The binder covers a patch of strands and loops on a Ycf48/Hcf136-like domain-containing protein from the bacterial division WOR-3. Phenylalanines and leucines in the strands give this surface a nonpolar floor, while the loops add proline, valine, methionine and several polar and charged residues.

Target sequence: MKAREHMANRINSVFSLEDTLLAYAVGDRGLALGSSDGGATWRRLTLPQHPNLYTVCFPGQGTVGYACGDRGTVLLTEDGGRTWRALDVGIDVDLRVIKFRLGPQVGFVAGDAGTVLRTADAGKTWTRLVTATDQKIMDMDFPSDETTGYAVGPNGTILKTTTGGRIWFSQTGNLQGAMPSTHITAVFFPNGDSVGFATTANAGILFTPNGGEVWRPLQLGFTPPALYSLDLRRDTMEGFVAGAQGTLLHTRDGGETWGRLNTGTTADLFSIRFFAEGRAGIIAGDELTLLYTTDAGQTWTPGKVL

Starting binder, a helical minibinder of 70 residues: MTEEELEDEVVARIMEENPDMTRAEAVQKALEEIKNKVSPEFFEKKRSQILWMLVIKAWLKREELEKEKQ

In silico complex, binder last:
């Protein structure tokens, strides 16, 4: 039977290696791609299994990378994506996010049923952190050290730890001006652990100036569709948010105001990442969407899977 | 002189002296003033921290001023 081309074709996550033009993308049914030209062309990577994959990351700008997905899947490469092997993390729920913001040794994977796992040895062993929630975790951020971090998800889920994940407390009651049914899709703290932003599927962009003592929606001047991914520059006032229906939002003032840019597509956009200087960047989304820019997001061109 | 003291007063002063300047312009001007007052090594090490502190202080200052007009 030749191809029923109705397969799931979502590209869920893109990761850019700073100071290079190397990038990686993962998606449904084990889709895994590598680029060496900033997302203009992509080659398929060979995986040992083909679950849906939700997040890919390469800690430390190196050749070690991780992907996570369905049924507790965590895949490791130590050679820049040429070969991959499965890690046993002791969990069989879907894993939505994996992040190594603090360098290549300390990382977190999180997903369904309030599941959060931590490694301190580059994925050789994983310890379950008890979050005291059964809501799925869609994103996490440990912005400056191993002790203070955030976990977010649907139904107003915002959890904060100041104990490295031994104790988590809810910040759902700190949503001011947004409903407790707010579905939070991503979180990022660009400066220490006090100032943060979260994207949502139904309440736009949330902002905290105070470590989540208050989370409030930004007044965008329009009602956005669902927002899925945020890439704020740490060394400039520029940033981007990608979302449903081809939505791309751009800030030039550090996140206070956001305008729309044209992506040339109506596909849902799930992930956006820029390279170090903020000129080259990549968007991944539904319908095998891969877009790249070389002009800081002013224009976007479809990448080609070879 | 502390990093917080230096950063706090600079952007607020610039906003008061230049009421028609955008918040982003005031932050950029404040960042340049700080760059010229500290060693290059310190500035490069702390660039992101200085920038985001200025961004937030300018944001909160503008919100404060707008509440007073209401």
């Amino acid at each position: 039977m030749k191809a029923r081309e109705h397969m799931a074709n979502r590209i869920n996550s893109v990761f850019s290696l700073e100071d290079t033009l190397l990038a990686y993308a993962v998606g449904d049914r084990g889709l895994a791609l590598g680029s060496s030209d900033g997302g203009a062309t992509w080659r398929r990577l060979t995986l040992p299994q083909h679950p849906n994959l939700y997040t890919v990351c390469f800690p430390g700008q190196g050749t070690v990378g991780y992907a996570c997905g369905d049924r507790g899947t965590v895949l490791l490469t130590e050679d820049g994506g040429r070969t991959w092997r499965a890690l046993d993390v002791g969990i069989d729920v879907d894993l939505r996010v994996i992040k190594f913001r603090l360098g290549p040794q300390v990382g977190f994977v999180a997903g369904d049923a309030g599941t959060v796992l931590r490694t301190a040895d580059a994925g050789k062993t994983w310890t379950r952190l008890v979050t005291a929630t059964d809501q799925k975790i869609m994103d996490m951020d440990f912005p400056s050290d191993e002790t203070t971090g955030y976990a977010v998800g649907p139904n107003g889920t915002i959890l904060k730890t100041t104990t490295g994940g031994r104790i988590w407390f809810s910040q759902t009651g700190n949503l001011q001006g947004a409903m407790p049914s707010t579905h939070i899709t991503a979180v990022f703290f660009p400066n220490g652990d006090s100032v943060g932003f979260a994207t949502t599927a139904n309440a736009g962009i949330l902002f905290t100036p105070n470590g989540g003592e208050v989370w409030r929606p930004l007044q965008l001047g329009f009602t956005p569709p669902a927002l899925y991914s945020l890439d704020l520059r740490r060394d400039t006032m520029e940033g981007f948010v990608a979302g449903a229906q081809g939505t791309l939002l751009h800030t030039r003032d550090g996140g206070e105001t956001w305008g729309r840019l044209n992506t040339g597509t109506t596909a849902d956009l799930f992930s956006i990442r820029f390279f170090a200087e903020g000129r080259a960047g990549i968007i991944a989304g539904d319908e095998l969407t891969l877009l790249y820019t070389t002009d800081a997001g002013q224009t976007w061109t479809p990448g080609k899977v070879l | 002189m502390t990093e917080e003291e230096l950063e706090d007063e600079v952007v607020a002063r610039i906003m008061e002296e230049n009421p028609d300047m955008t918040r982003a312009e005031a932050v950029q001007k404040a960042l340049e003033e700080i760059k010229n007052k500290v060693s290059p090594e310190f500035f490069e090490k702390k660039r992101s921290q200085i920038l985001w502190m200025l961004v937030i202080k300018a944001w909160l200052k503008r919100e404060e001023l707008e509440k007073e007009k209401q």

All structures and binding effects described here are computed, not measured.

Residues numbered up to 70 below belong to the binder, and higher numbers to the target. The binder's third helix lays Leu51, Trp52, Val55, Ile56 and Trp59 across the patch, with Arg62 and Glu63 forming salt bridges. Its second helix contributes Arg23, Ala24 and Val27. Each variant is made from and compared with the reference, the best design so far, which at first is the starting binder.

What does Trp59→Tyr do in the third helix?

Prediction: The variant is expected to be a weaker binder. Trp59 rests against target Phe197, Phe207, Leu218, Gly255 and Glu256. Tyrosine keeps only Phe207 from this group, while reaching Pro209 and hydrogen bonding to Arg216. These additions probably cannot replace the surface buried by the larger ring, so Trp59 stays.

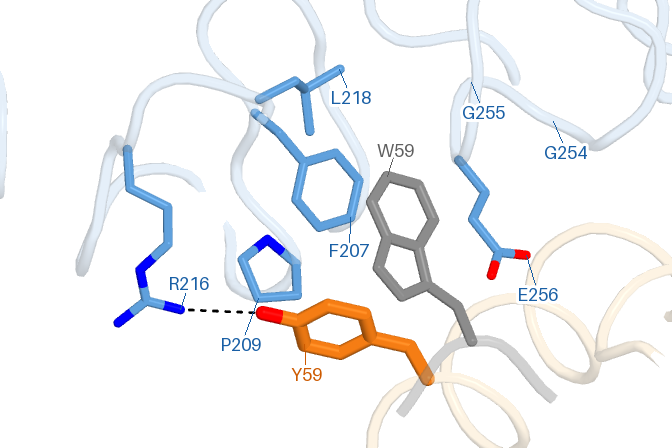
Trp59→Tyr, with the old side chain gray, the new one orange and target residues, including Phe207, Arg216 and Leu218, blue. The close-ups each come from a single predicted structure, whose polar contacts are dashed; the text follows the consensus of the predictions, so the two can differ.

How does Arg23→Lys/Gln49→Leu/Met53→Gln compare?

Prediction: It is disfavored by the calculation. Arg23 forms salt bridges with target Asp253 and Glu256. Lysine keeps the latter, but meets Asp253 through packing and a hydrogen bond to its backbone. Positions 49 and 53 make little contact before or after. The lost charge pair may matter, though it is not tested alone.

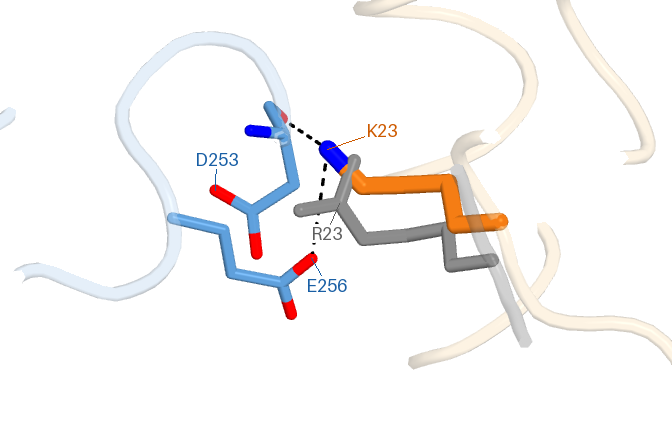
Arg23→Lys beside target Asp253 and Glu256.

What follows from Val27→Ala/Ser48→Thr/Leu51→Val?

Prediction: The combination is computed to be strongly unfavorable, and no reliable complex emerges. In the reference, Val27 touches target Met237, Ser48 hydrogen bonds to the Arg234 backbone, and Leu51 lies against Asp235 and Thr236. Shorter side chains and extra branching near the helix backbone could both spoil the fit to this loop.

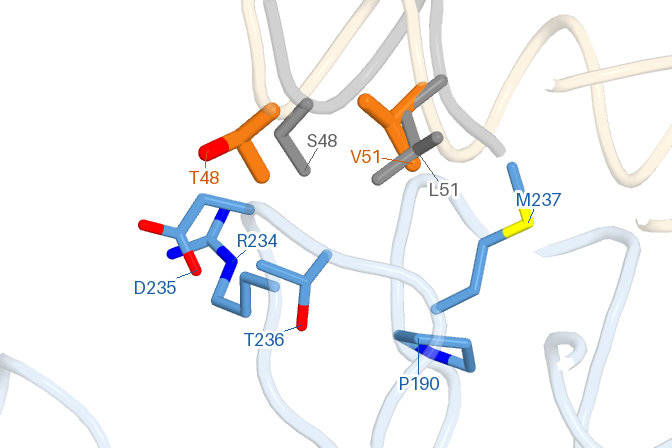
Ser48→Thr/Leu51→Val near target Arg234, Asp235, Thr236 and Met237.

How does Leu51→Arg/Ile56→Ser/Glu63→Lys fare?

Prediction: A much weaker binder is expected, and its placement is uncertain. The mutations remove nonpolar side chains from target Asp235 and Thr236 and from Val195 and Phe207. They also reverse the charge that pairs with Arg216. Lost packing and repulsion are both plausible causes.

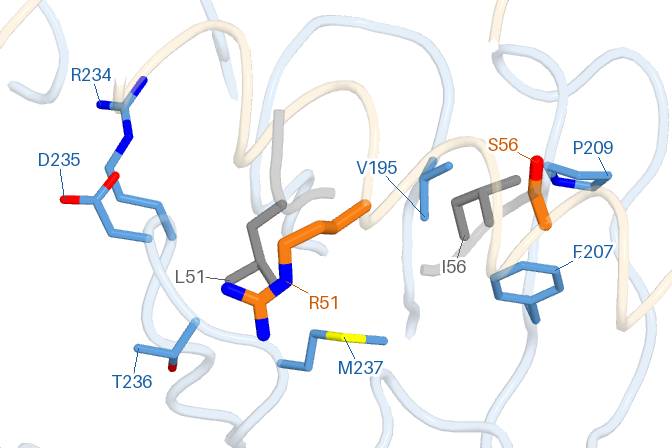
Leu51→Arg/Ile56→Ser with target Val195, Phe207, Asp235 and Thr236.

What is the effect of Trp52→Tyr?

Prediction: The calculation favors it, and it becomes the reference. Both rings contact target Pro190, Asn191 and Gly254. Tyrosine gives up Phe197, lies against Arg234 and Met237, and hydrogen bonds to the backbone of Gly254 instead of Arg234. Binder Ser48 and Gln49 gain hydrogen bonds to Arg234 and Asn191, which may outweigh the packing lost by the second helix.

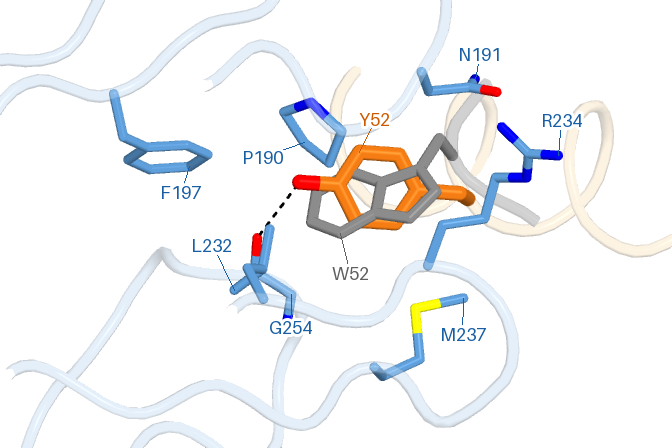
Trp52→Tyr among target Pro190, Asn191, Phe197, Arg234 and Gly254.

What happens with Glu4→Asp/Arg23→Leu/Leu51→Gln?

Prediction: This variant is far inferior by the score and cannot be placed with confidence. In the reference, Glu4 in the first helix hydrogen bonds to target Ser194, Arg23 pairs with Glu256, and Leu51 touches Met237. With contacts on all three helices altered together, no single mutation can be blamed.

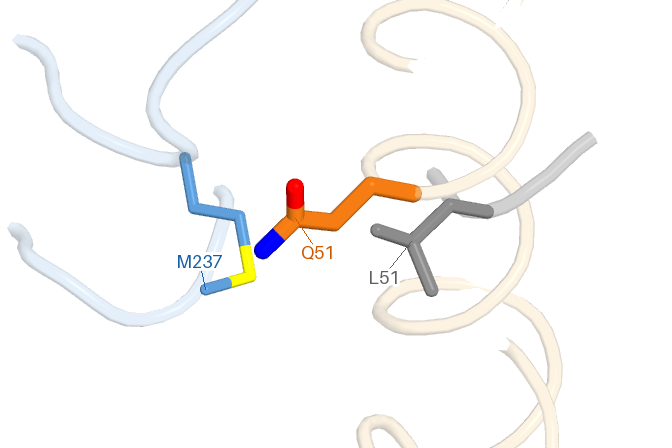
Leu51→Gln next to target Met237.

What does Ile56→Gly do?

Prediction: The mutation is computed to be unfavorable. Isoleucine leans on target Val195, whereas glycine only grazes Val195 and Pro209. The binder shifts, gaining second-helix packing but losing the hydrogen bonds from Ser48 to Arg234 and from Gln49 to Asn191. Ile56 seems to support the arrangement adopted with Tyr52.

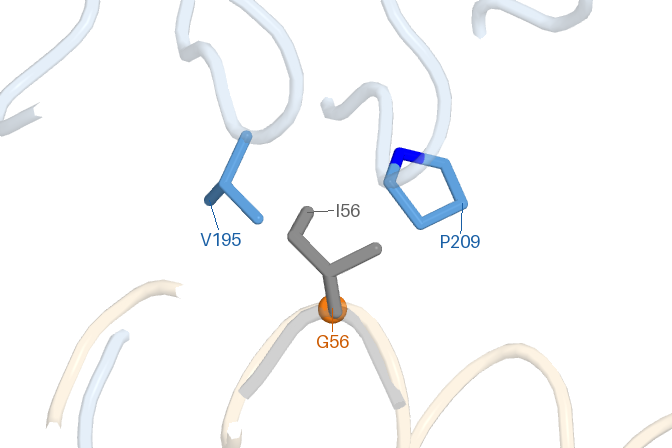
Ile56→Gly near target Val195 and Pro209, with the old binder superimposed on the new pose.

Where does Ser48→Tyr/Leu51→Ile/Glu63→Gln stand?

Prediction: It is heavily disfavored by the calculation, with no dependable binding geometry. A bulky ring replaces the serine that hydrogen bonds to target Arg234, the side chain against Met237 changes shape, and Arg216 loses its charged partner. Crowding at position 48 is one possible cause.

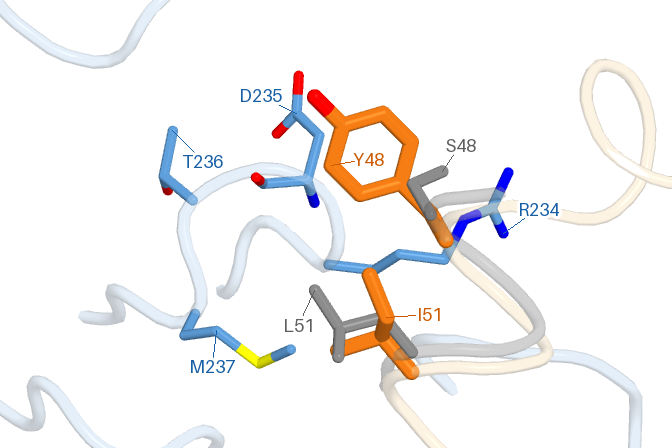
Ser48→Tyr/Leu51→Ile by target Arg234, Asp235 and Met237, with the variant superimposed on the earlier pose.

What comes of Ser48→Gly/Tyr52→Trp/Ile56→Gly?

Prediction: The variant is expected to be a stronger binder, and all three mutations carry forward. The glycines give up their predecessors' contacts and hardly reach the target, and the binder shifts. Trp52 now contacts target Val195 and Phe197 as well as Pro190, Asn191, Met237 and Gly254, and hydrogen bonds to the backbone at Arg233, Arg234 and Thr236. The binder's Arg23 backbone gains a hydrogen bond to Glu256.

Positions 48 and 56 lie about one helical turn to either side of Trp52, so small residues there may let the ring settle more closely. Tyr52→Trp alone would simply restore the starting binder, and Ile56→Gly alone is disfavored, which points to Gly48 or to the mutations acting together.

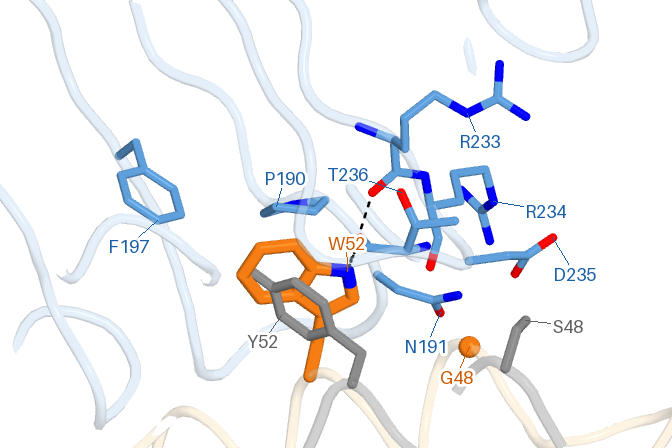
Ser48→Gly/Tyr52→Trp with target Pro190, Phe197, Arg233, Arg234 and Thr236.

How does the design respond to Gly48→Tyr?

Prediction: It becomes far inferior by the score. Unlike glycine, tyrosine presses against target Pro190 and Arg234, and binder Gln49 gains contact with Asn191. However, the hydrogen bonds from Trp52 to Thr236 and from the Arg23 backbone to Glu256 disappear. The ring may act as a wedge, adding local contact at the expense of the overall fit.

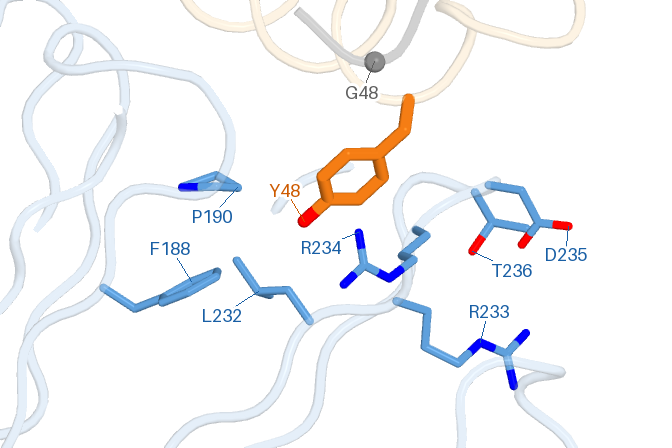
Gly48→Tyr near target Pro190, Arg234, Asp235 and Thr236.

What about Ala24→Leu/Leu51→Glu/Val55→Ile?

Prediction: The calculation disfavors this set. Leu24 keeps target Asp253 but loses Met237 and Glu256, Glu51 loses Thr236, and Ile55 adds Gly254. Binder Val27 and Gln28 also leave Met237. The larger residues may lift the second helix, and glutamate may be ill suited to a loop that carries Asp235.

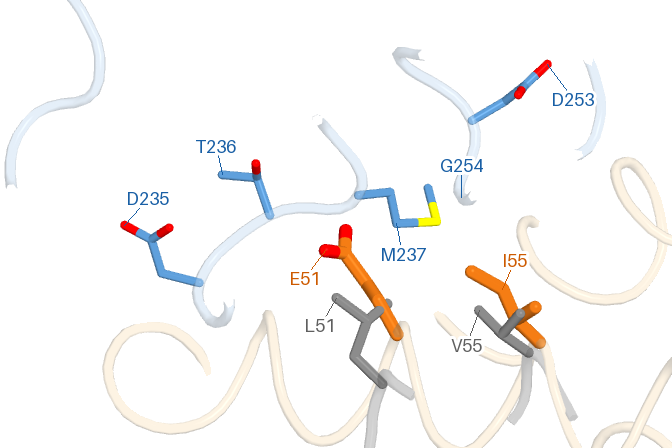
Leu51→Glu/Val55→Ile beside target Thr236, Met237 and Gly254.

What does Leu60→Met do?

Prediction: The variant is about level by the score, so Leu60 remains. Either side chain rests on target Pro209, suggesting that this contact accepts nonpolar residues of similar size.

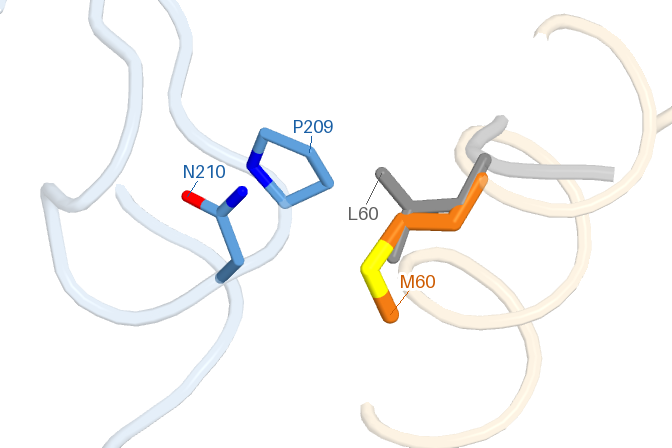
Leu60→Met with target Pro209 and Asn210.

How does Gln49→Thr/Met53→Asn/Gly56→Gln fare?

Prediction: A weaker binder is expected. Three positions with little previous contact now engage the target: Thr49 and Asn53 hydrogen bond to Asn191, while Gln56 touches Ser194 and Val195 and bonds to the Pro209 backbone. Meanwhile, Trp52 loses Thr236 and Met237, and Arg23 loses its backbone bond to Glu256. The new polar contacts apparently fail to compensate.

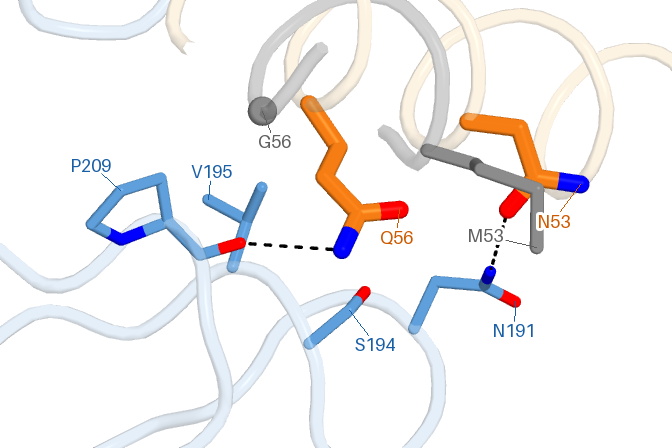
Met53→Asn/Gly56→Gln near target Asn191, Ser194, Val195 and Pro209.

What is the effect of Gly56→Thr?

Prediction: It is computed to be highly unfavorable. Threonine packs against target Val195, which glycine only skims, but the backbones of Arg23 and Ala24 lose their hydrogen bonds to Glu256, and Trp52 loses its bond to Thr236. A side chain here, helpful alongside Ser48 and Tyr52, seems to obstruct the pose adopted with Gly48 and Trp52.

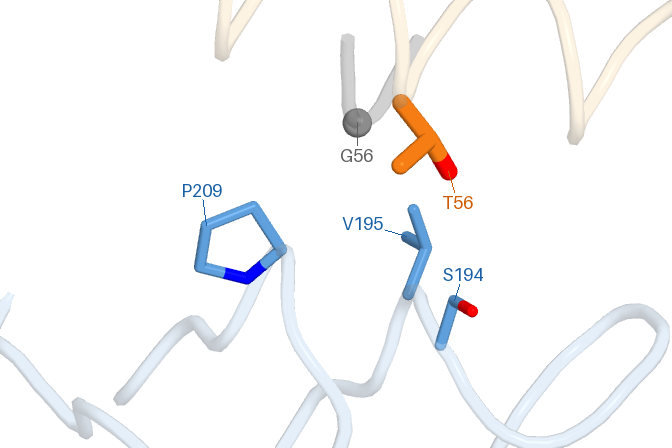
Gly56→Thr beside target Ser194, Val195 and Pro209.

And Gly56→Pro?

Prediction: This variant is strongly disfavored by the calculation. Proline also reaches target Val195, while Trp52 loses Met237 and Arg23 its backbone bond to Glu256. Besides taking up space, proline lacks the amide hydrogen that a helix uses for hydrogen bonding, so it may strain the third helix.

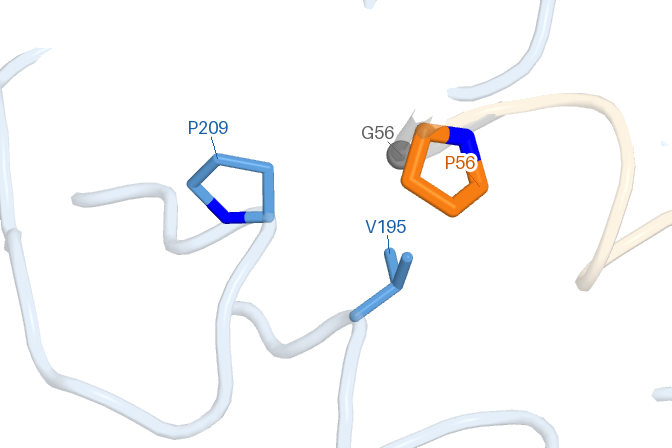
Gly56→Pro with target Val195 and Pro209.

What results from Arg23→Leu/Leu51→Met/Met53→Gln?

Prediction: The variant is superior by the score and becomes the reference. Leu23 loses the salt bridge to target Glu256 but keeps its packing and backbone hydrogen bond there, and binder Arg62 takes up the charge pairing. Met51 adds Asp235 to the contacts with Thr236 and Met237, while Gln53 brushes Ser194 where methionine has no steady partner. The hydrogen bonds from Ala24 to Glu256 and from Trp52 to Thr236 are lost, so neither appears essential. Flexible methionine may follow the loop better, but no variant isolates its contribution.

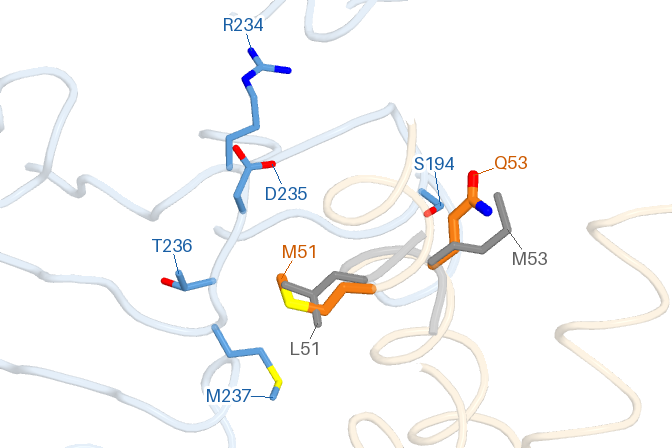
Leu51→Met/Met53→Gln near target Ser194, Asp235, Thr236 and Met237.

How does Ala24→Tyr/Gly48→His/Trp52→Gln compare?

Prediction: It is expected to be a far weaker binder, and the modelled complex is unreliable. Glutamine is unlikely to reproduce the broad packing of Trp52 among target Pro190, Val195, Phe197 and Met237. Rings also replace Ala24, which sits against Met237 and Asp253, and Gly48, near Arg234. Lost packing and crowding could each contribute.

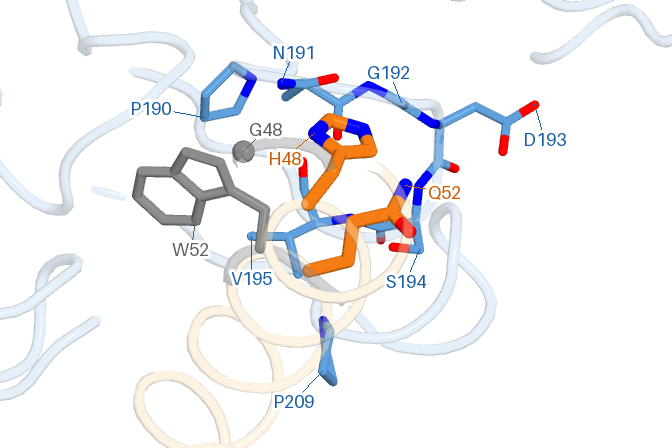
Gly48→His/Trp52→Gln by target Pro190, Asn191 and Val195, with the variant superimposed on the earlier pose.

The best design overall carries Arg23→Leu/Ser48→Gly/Leu51→Met/Met53→Gln/Ile56→Gly relative to the start. It is expected to be a much stronger binder, and its interface is predicted with confidence.

Final sequence: MTEEELEDEVVARIMEENPDMTLAEAVQKALEEIKNKVSPEFFEKKRGQIMWQLVGKAWLKREELEKEKQ

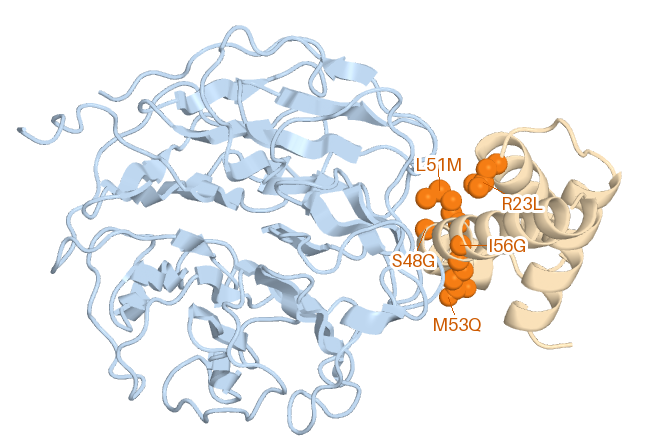
The final complex, with the target pale blue, the binder pale orange and side chains that differ from the start as orange spheres.

For this target, the predictions favor a helix presenting two large aromatic residues: Trp52, which packs among target Pro190, Val195, Phe197 and Met237 while hydrogen bonding to loop backbone, and Trp59, against Phe207 and Leu218. Around target Met237 they favor modest, mostly nonpolar side chains, supplied by Ala24, Val27, Gln28, Met51 and Val55. Leucine or methionine serves at position 60. Arg62 and Glu63 complement target Glu256 and Arg216, and in this setting position 23 need not be charged.

With Trp52, the predictions favor glycine at both 48 and 56, although isoleucine is preferred at 56 alongside Ser48 and Tyr52. They disfavor bulk at 48, threonine or proline at 56 in the glycine-flanked arrangement, and a smaller ring at 59. Charged or polar residues at 51 and loss of the acid at 63 also look risky, though they are tested only in combinations. Added contacts tend to be disfavored when they loosen the fit of Trp52 or the second helix.